Student: A phenylalanine sits in a loop at the binding site of our target, elongation factor 1-beta from a Euryarchaeota archaeon.

The target sequence is: MGTVSVIYRVLPQDVETNIETIMEEIKKAVPSDVTLRGMQVKDVAFGLKEVLVAVLMKDEGGKADEVEKKLSTISGVGSVDVLDITLV

The starting minibinder, 63 residues long, is: SIEEFFESLPIEEAEEAFEYILREVKERFRRRGRSRRRRRSIDRVERILRRQFRRFLRRLARR

The two are predicted to dock like this:
């Protein structure tokens, strides 16, 4: 039995996209059986920002992909990547 | 600011500096990621940054 820590990289669609609104929608989109550990806004370049999202979830096949897809559907999100998956 | 840095350069040097920054950003994205979808993120970042740089150059030309 295991718990995994997953870090997602969320990119907005464009520089003008409100990053704080995306962060609030991320909090709402995380399923109740997934723990949101935190979010960090980072500068990329030329005014473009990204959000790093750290979560904990059960080590179940497809769960990380399910969360990735949910985050991808948020209005204003351009893309979502998995940066890291670590057994804890 | 990065805009102030670029304003101090001749156009050719500004373009070279931009390409260097873009290369470093793309490399950072390639090195960190476990998703096959990171190619989409890299392409999006490049598209956005090139557009922002073109907008910046147009603002300079207006002066």
């Amino acid at each position: 039995m295991g718990t995994v820590s997953v870090i997602y990289r969320v990119l907005p669609q464009d520089v003008e996209t409100n990053i704080e609104t995306i962060m609030e929608e991320i909090k709402k989109a995380v399923p109740s059986d997934v723990t949101l550990r935190g979010m960090q806004v980072k500068d990329v370049a030329f005014g473009l920002k990204e959000v790093l999202v750290a979560v904990l979830m059960k080590d179940e096949g497809g769960k990380a992909d399910e969360v990735e897809k949910k985050l991808s559907t948020i209005s204003g999100v351009g893309s979502v990547d998995v940066l890291d998956i670590t057994l804890v | 600011s990065i805009e102030e840095f670029f304003e101090s350069l001749p156009i050719e040097e500004a373009e070279e500096a931009f390409e260097y920054i873009l290369r470093e950003v793309k490399e950072r994205f390639r090195r960190r990621g476990r998703s096959r979808r990171r190619r989409r993120s890299i392409d999006r970042v490049e598209r956005i940054l090139r557009r922002q740089f073109r907008r910046f150059l147009r603002r300079l030309a207006r002066r």

How do they meet?

Tutor: That residue, target Phe46, touches all three binder helices, while the second and third also lie against the target's strands. Every structure and binding effect we discuss is computed, not measured.

Student: Binder Val25, in helix 2, grazes target Val44 and Ala45. How does a mutant with phenylalanine in place of Val25 stack up against the start?

Tutor: Far behind in predicted binding, with no reliable placement on the target. The ring is probably too bulky for this spot. The start remains our working design.

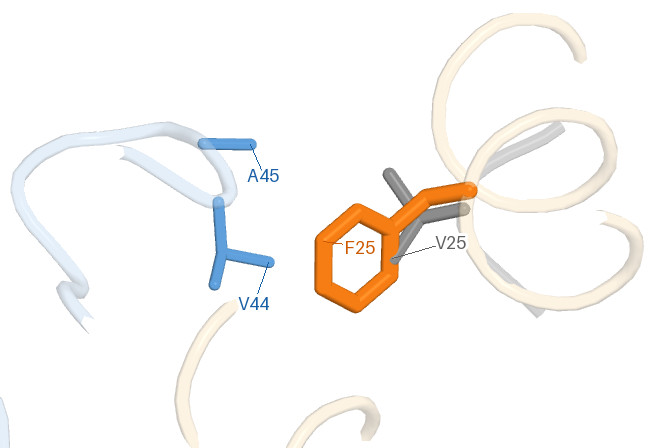
Phenylalanine (orange) in place of binder Val25 (gray), laid onto the earlier pose beside target Val44 and Ala45 (blue). The close-ups each come from a single predicted structure, whose polar contacts are dashed; the text goes by what most predictions agree on, which may be fewer bonds.

Student: Binder Ile48, in helix 3, rests against target Leu48. How does histidine in place of Ile48 alter recognition?

Tutor: Predicted recognition worsens greatly, so isoleucine stays. No trustworthy arrangement of the complex emerges, but a polar ring is plausibly a poor partner for the target's greasy leucine.

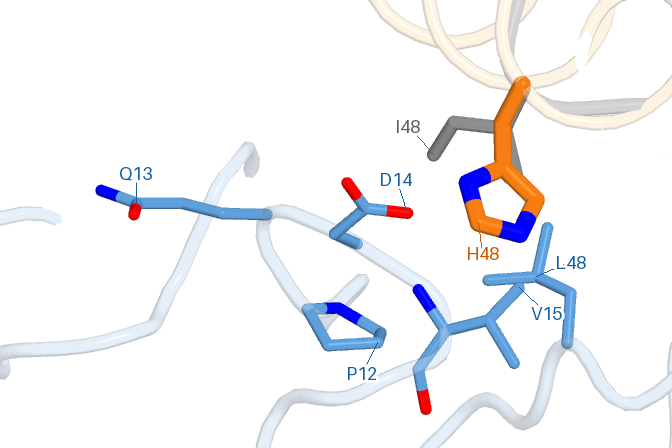
Histidine in place of binder Ile48, laid onto the earlier pose near target Gln13, Asp14 and Leu48.

Student: Binder Arg32, in helix 2, makes a backbone hydrogen bond with target Arg9 and touches target Leu83. With glutamate in place of Arg32, binding is about equal: true or false?

Tutor: False; the mutant is predicted to bind better and becomes the working design. Glu32 forms a salt bridge with target Arg9. Turning like charges into opposite ones likely explains the gain, even though binder Arg28 now sits near that arginine and binder Val45 loses touch with target Leu11.

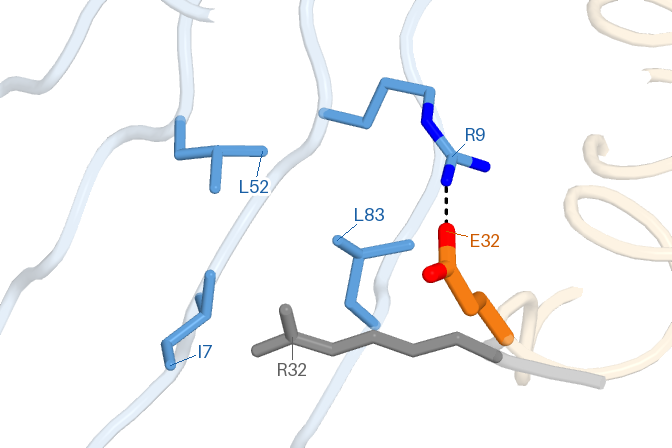
Glutamate in place of binder Arg32, with target Arg9 and Leu83.

Student: Binder Phe18, in helix 2, lies against target Phe46. How does tryptophan in place of Phe18 compare with the working design?

Tutor: Its modelled binding falls behind, so phenylalanine stays. Tryptophan still meets Phe46, and binder Ser35 gains a backbone hydrogen bond with target Asp81. These contacts don't explain the loss; perhaps the larger ring fits awkwardly.

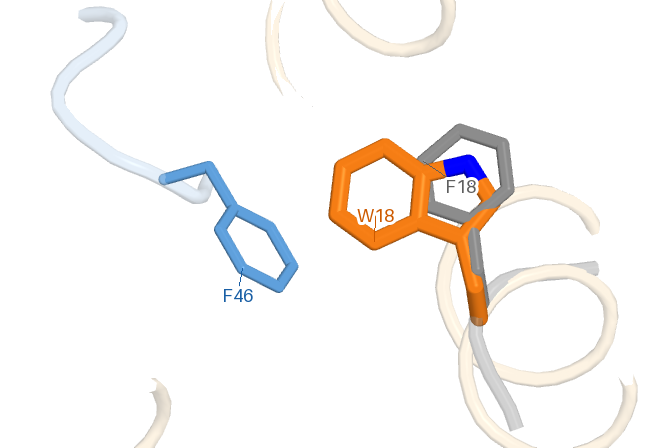
Tryptophan in place of binder Phe18, with target Phe46.

Student: Binder Arg37, in helix 3, touches target Glu68 and the similarly positive Lys69. What does serine in place of Arg37 do to recognition?

Tutor: Predicted recognition is essentially unchanged, and the swap isn't kept. Serine hydrogen-bonds to target Glu68 and touches Asp81, possibly making up for arginine's contacts. Elsewhere, binder Arg55 gains a salt bridge with target Asp14, while binder Val45 leaves target Leu48.

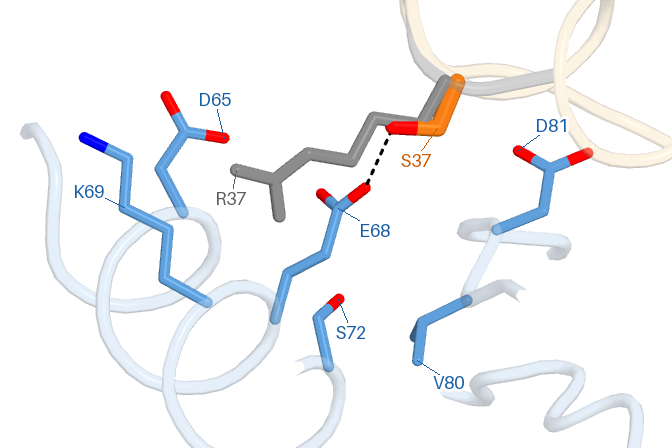
Serine in place of binder Arg37, with target Glu68, Lys69 and Asp81.

Student: Binder Gln52, in helix 3, leans on target Val15. Glutamate in place of Gln52 binds about as well: true or false?

Tutor: True, by prediction, so glutamine stays. The similarly shaped glutamate keeps the Val15 contact, which may be why neither its closeness to negative target Glu16 nor binder Val45 parting from target Leu48 costs much.

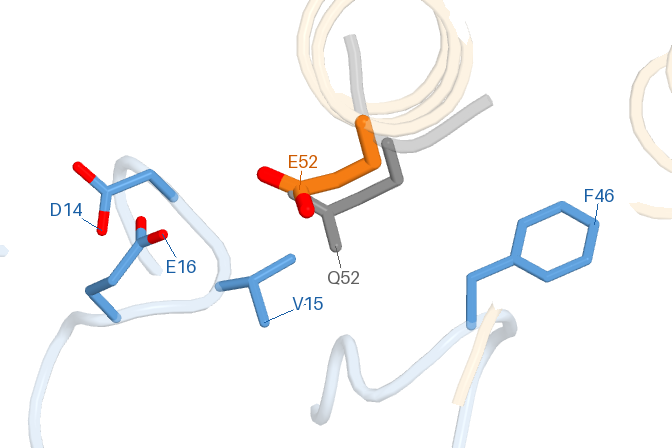
Glutamate in place of binder Gln52, with target Val15 and Glu16.

Student: Back to binder Arg37, beside target Glu68 and Lys69. Where does tyrosine in place of Arg37 stand against the working design?

Tutor: Roughly level in computed binding, and it isn't adopted. Tyrosine lies against Glu68 and brings no positive charge near Lys69, while binder Val45 loses target Leu48. The position seems tolerant of very different sizes.

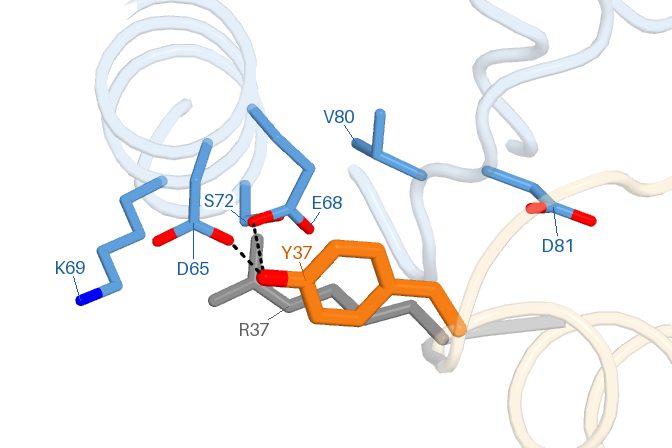
Tyrosine in place of binder Arg37, with target Glu68 and Lys69.

Student: In the working design, binder Ile48 touches target Gln13, Asp14 and Leu48. How does leucine in place of Ile48 affect recognition?

Tutor: Modelled recognition stays about the same, and isoleucine remains. Leucine holds on to target Leu48 but not Gln13 or Asp14. Set beside the histidine result, this suggests that the nonpolar contact is what matters here.

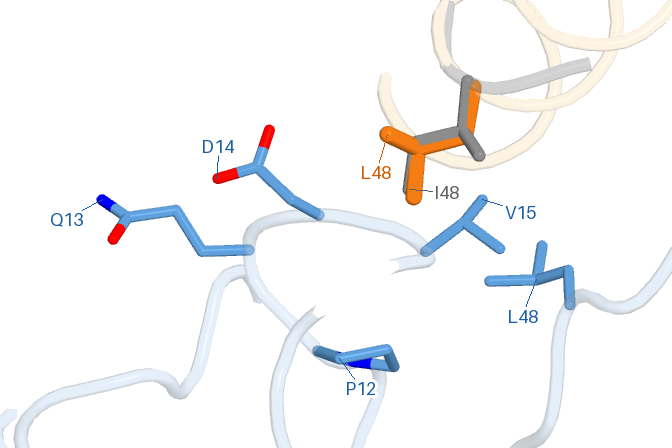
Leucine in place of binder Ile48, with target Gln13, Asp14 and Leu48.

Student: Binder Phe29, in helix 2, covers target Arg9, Leu11 and Val44. Suppose I claim that tryptophan in place of Phe29 binds about equally.

Tutor: False; predicted binding is worse, so the swap is dropped. Tryptophan covers the same residues, and binder Ser35 gains a backbone hydrogen bond with target Asp81. However, binder Arg28 loses its salt bridge with target Glu50, and binder Val45 leaves target Leu48. The bigger ring may nudge its neighbours out of position.

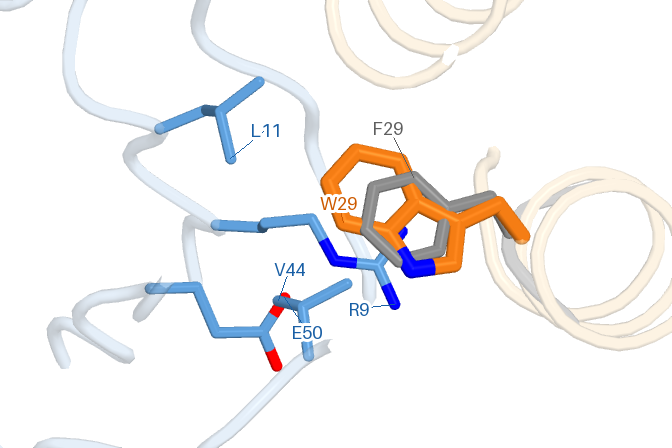
Tryptophan in place of binder Phe29, with target Arg9, Leu11, Val44 and Glu50.

Student: Binder Leu49, in helix 3, nestles against target Ala45, Phe46 and Leu48. How does phenylalanine in place of Leu49 stack up?

Tutor: About level in expected binding, so leucine stays. The ring keeps the same partners. Binder Val25 settles against target Val44, while binder Ser35 and Val45 lose target Val82 and Leu48 respectively, so the changes may offset each other.

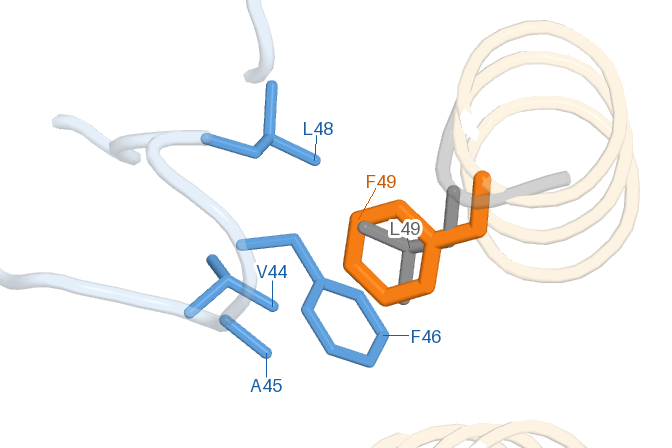
Phenylalanine in place of binder Leu49, with target Ala45, Phe46 and Leu48.

Student: And against that same patch, how does valine in place of Leu49 alter recognition?

Tutor: It is predicted to be much the same, and leucine again stays. Valine reaches only target Phe46, and binder Arg28 loses its bridge to target Glu50. Binder Val45 and Phe53 now meet target Leu11 and Phe46 respectively, perhaps compensating for the shorter side chain.

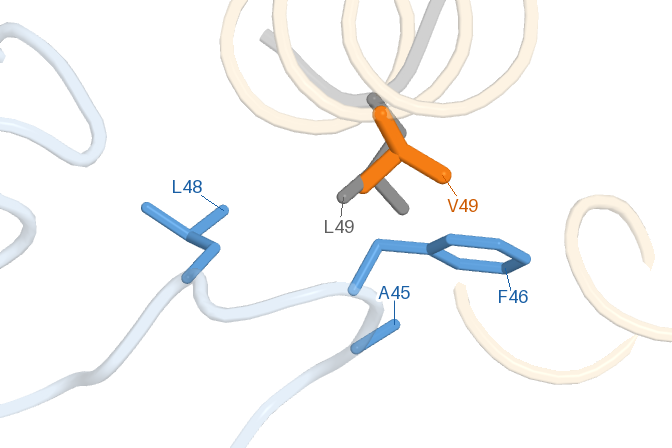
Valine in place of binder Leu49, with target Ala45, Phe46 and Leu48.

Student: Binder Arg36, in the loop before helix 3, forms a salt bridge with target Asp65 but sits near target Lys69. Alanine in place of Arg36 leaves binding about equal: true or false?

Tutor: True, as computed, and the working design stands. Alanine makes no lasting contact with the target. Removing an attraction and a repulsion together probably changes little overall.

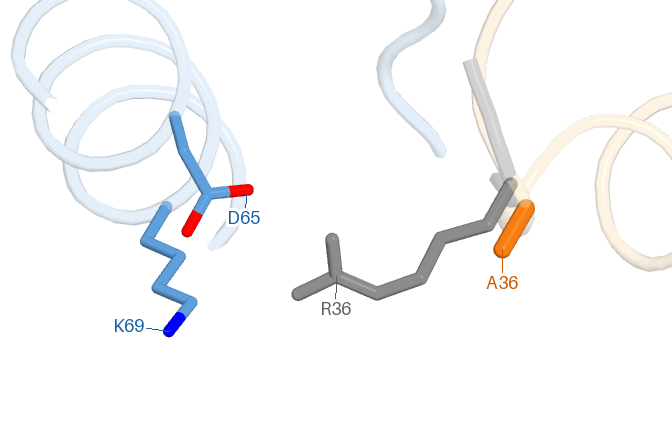
Alanine in place of binder Arg36, with target Asp65 and Lys69.

Student: Binder Arg40, in helix 3, just brushes target Ser79. How does alanine in place of Arg40 compare?

Tutor: Roughly level in predicted binding, so it isn't carried forward. Alanine has no steady partner on the target, and arginine apparently offers little to lose.

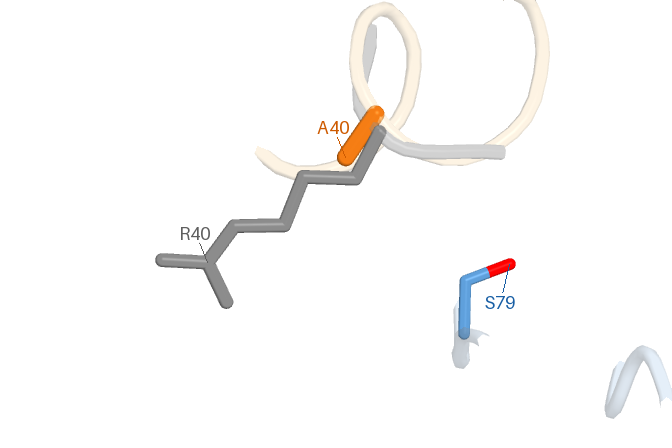
Alanine in place of binder Arg40, with target Ser79.

Student: Binder Arg37 still lies against target Glu68 and Lys69. How does lysine in place of Arg37 change recognition?

Tutor: Modelled recognition hardly moves, and arginine stays. Lysine forms a salt bridge with Glu68 amid other shifts, including binder Val45 trading target Leu48 for Leu11. With serine and tyrosine also level, this position seems to need no particular charge.

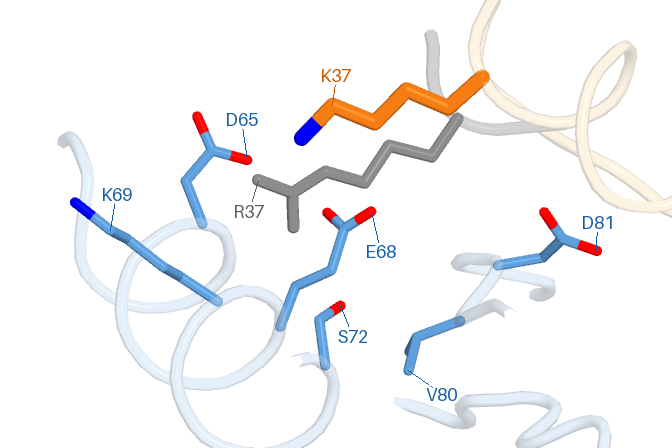
Lysine in place of binder Arg37, with target Asp65, Glu68 and Lys69.

Student: Binder Arg55, in helix 3, makes a salt bridge with target Glu16. Is it true that glutamine in place of Arg55 binds about equally?

Tutor: True in the predictions, so the working design is unchanged. Glutamine has no persistent target contact, while binder Arg37 shifts from target Lys69's charge toward Asp81. The lost bridge may be exposed to water, where charge pairs often contribute little.

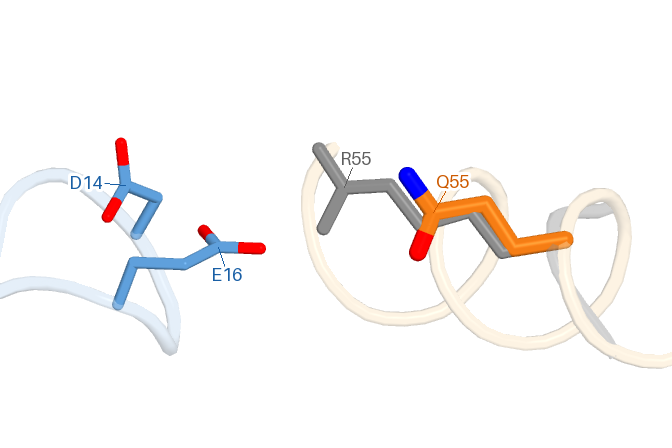
Glutamine in place of binder Arg55, with target Asp14 and Glu16.

Student: Binder Phe6, in helix 1, touches target Phe46. Where does glutamine in place of Phe6 stand?

Tutor: About level in computed binding, and it isn't kept. Glutamine makes no stable contact with the target, and binder Val45 loses target Leu48. Other binder residues around target Phe46 presumably cover it well enough.

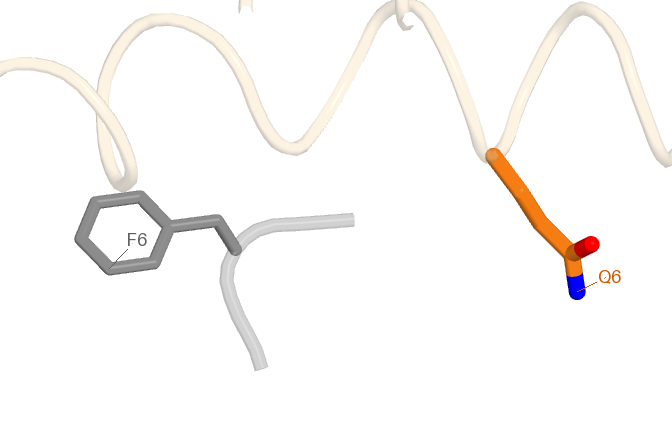
Glutamine in place of binder Phe6, with the old binder laid onto the new pose and no target residue close enough to draw.

Student: Binder Arg44, in helix 3, lies against target Leu11, Gln13 and Gly78 and hydrogen-bonds to Gln13's backbone. How does leucine in place of Arg44 alter recognition?

Tutor: Predicted recognition improves, and this mutant becomes the working design. Leucine gives up Gln13 but keeps Leu11 and Gly78. Binder Ser35 gains a backbone hydrogen bond with target Asp81, and binder Arg40 settles onto target Ser79. Leucine likely covers this nonpolar patch without the cost of partly burying a charge.

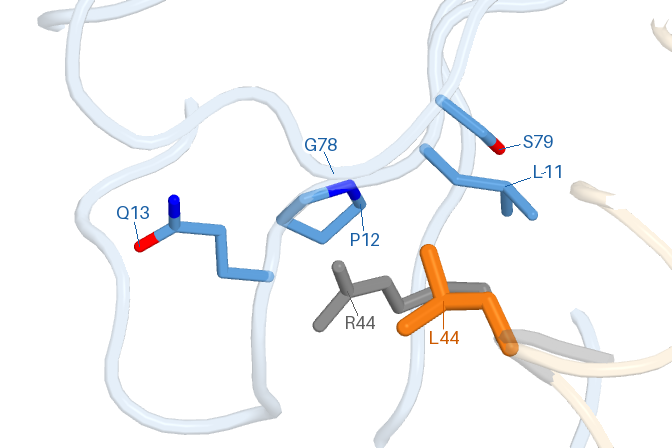
Leucine in place of binder Arg44, with target Leu11, Gln13, Gly78 and Ser79.

Student: Which design comes out best overall?

Tutor: The one with glutamate in place of Arg32 and leucine in place of Arg44. It is predicted to bind far better than the start, with a confidently modelled interface.

Its sequence is: SIEEFFESLPIEEAEEAFEYILREVKERFRREGRSRRRRRSIDLVERILRRQFRRFLRRLARR

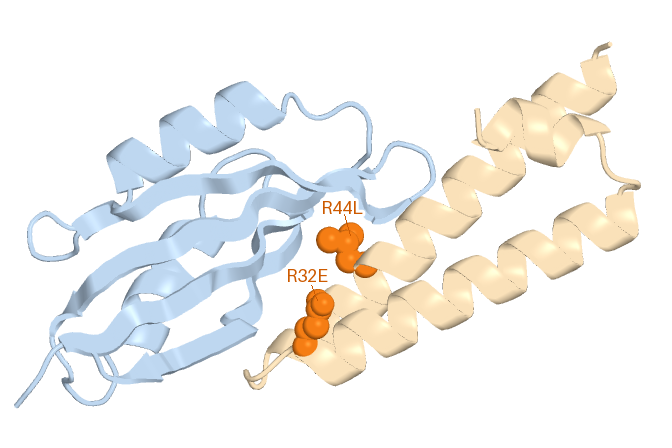
The whole final complex, with the target pale blue, the binder pale orange, and the changed side chains, Glu32 and Leu44, as orange spheres.

Student: So what does this target want from a binder?

Tutor: The predictions favor a nonpolar centre with a matched charge beside it: glutamate at binder position 32 facing target Arg9, and leucine at 44 over target Leu11 and Gly78. They also favor small valine at 25 against target Val44, isoleucine or leucine at 48 against target Leu48, and phenylalanine at both 18, against target Phe46, and 29, over target Arg9, Leu11 and Val44.

Binder position 49 accepts leucine, valine or phenylalanine, and positions 6, 36, 37, 40, 52 and 55 tolerate the swaps discussed. Binder Arg34, Ser35 and Ser41 hydrogen-bond along the target strand from Ser79 to Val82, though no mutant tests their importance.

For predicted binding, avoid arginine at binder positions 32 and 44, histidine at 48, and extra bulk where the fit appears snug: phenylalanine at 25, or tryptophan at 18 or 29.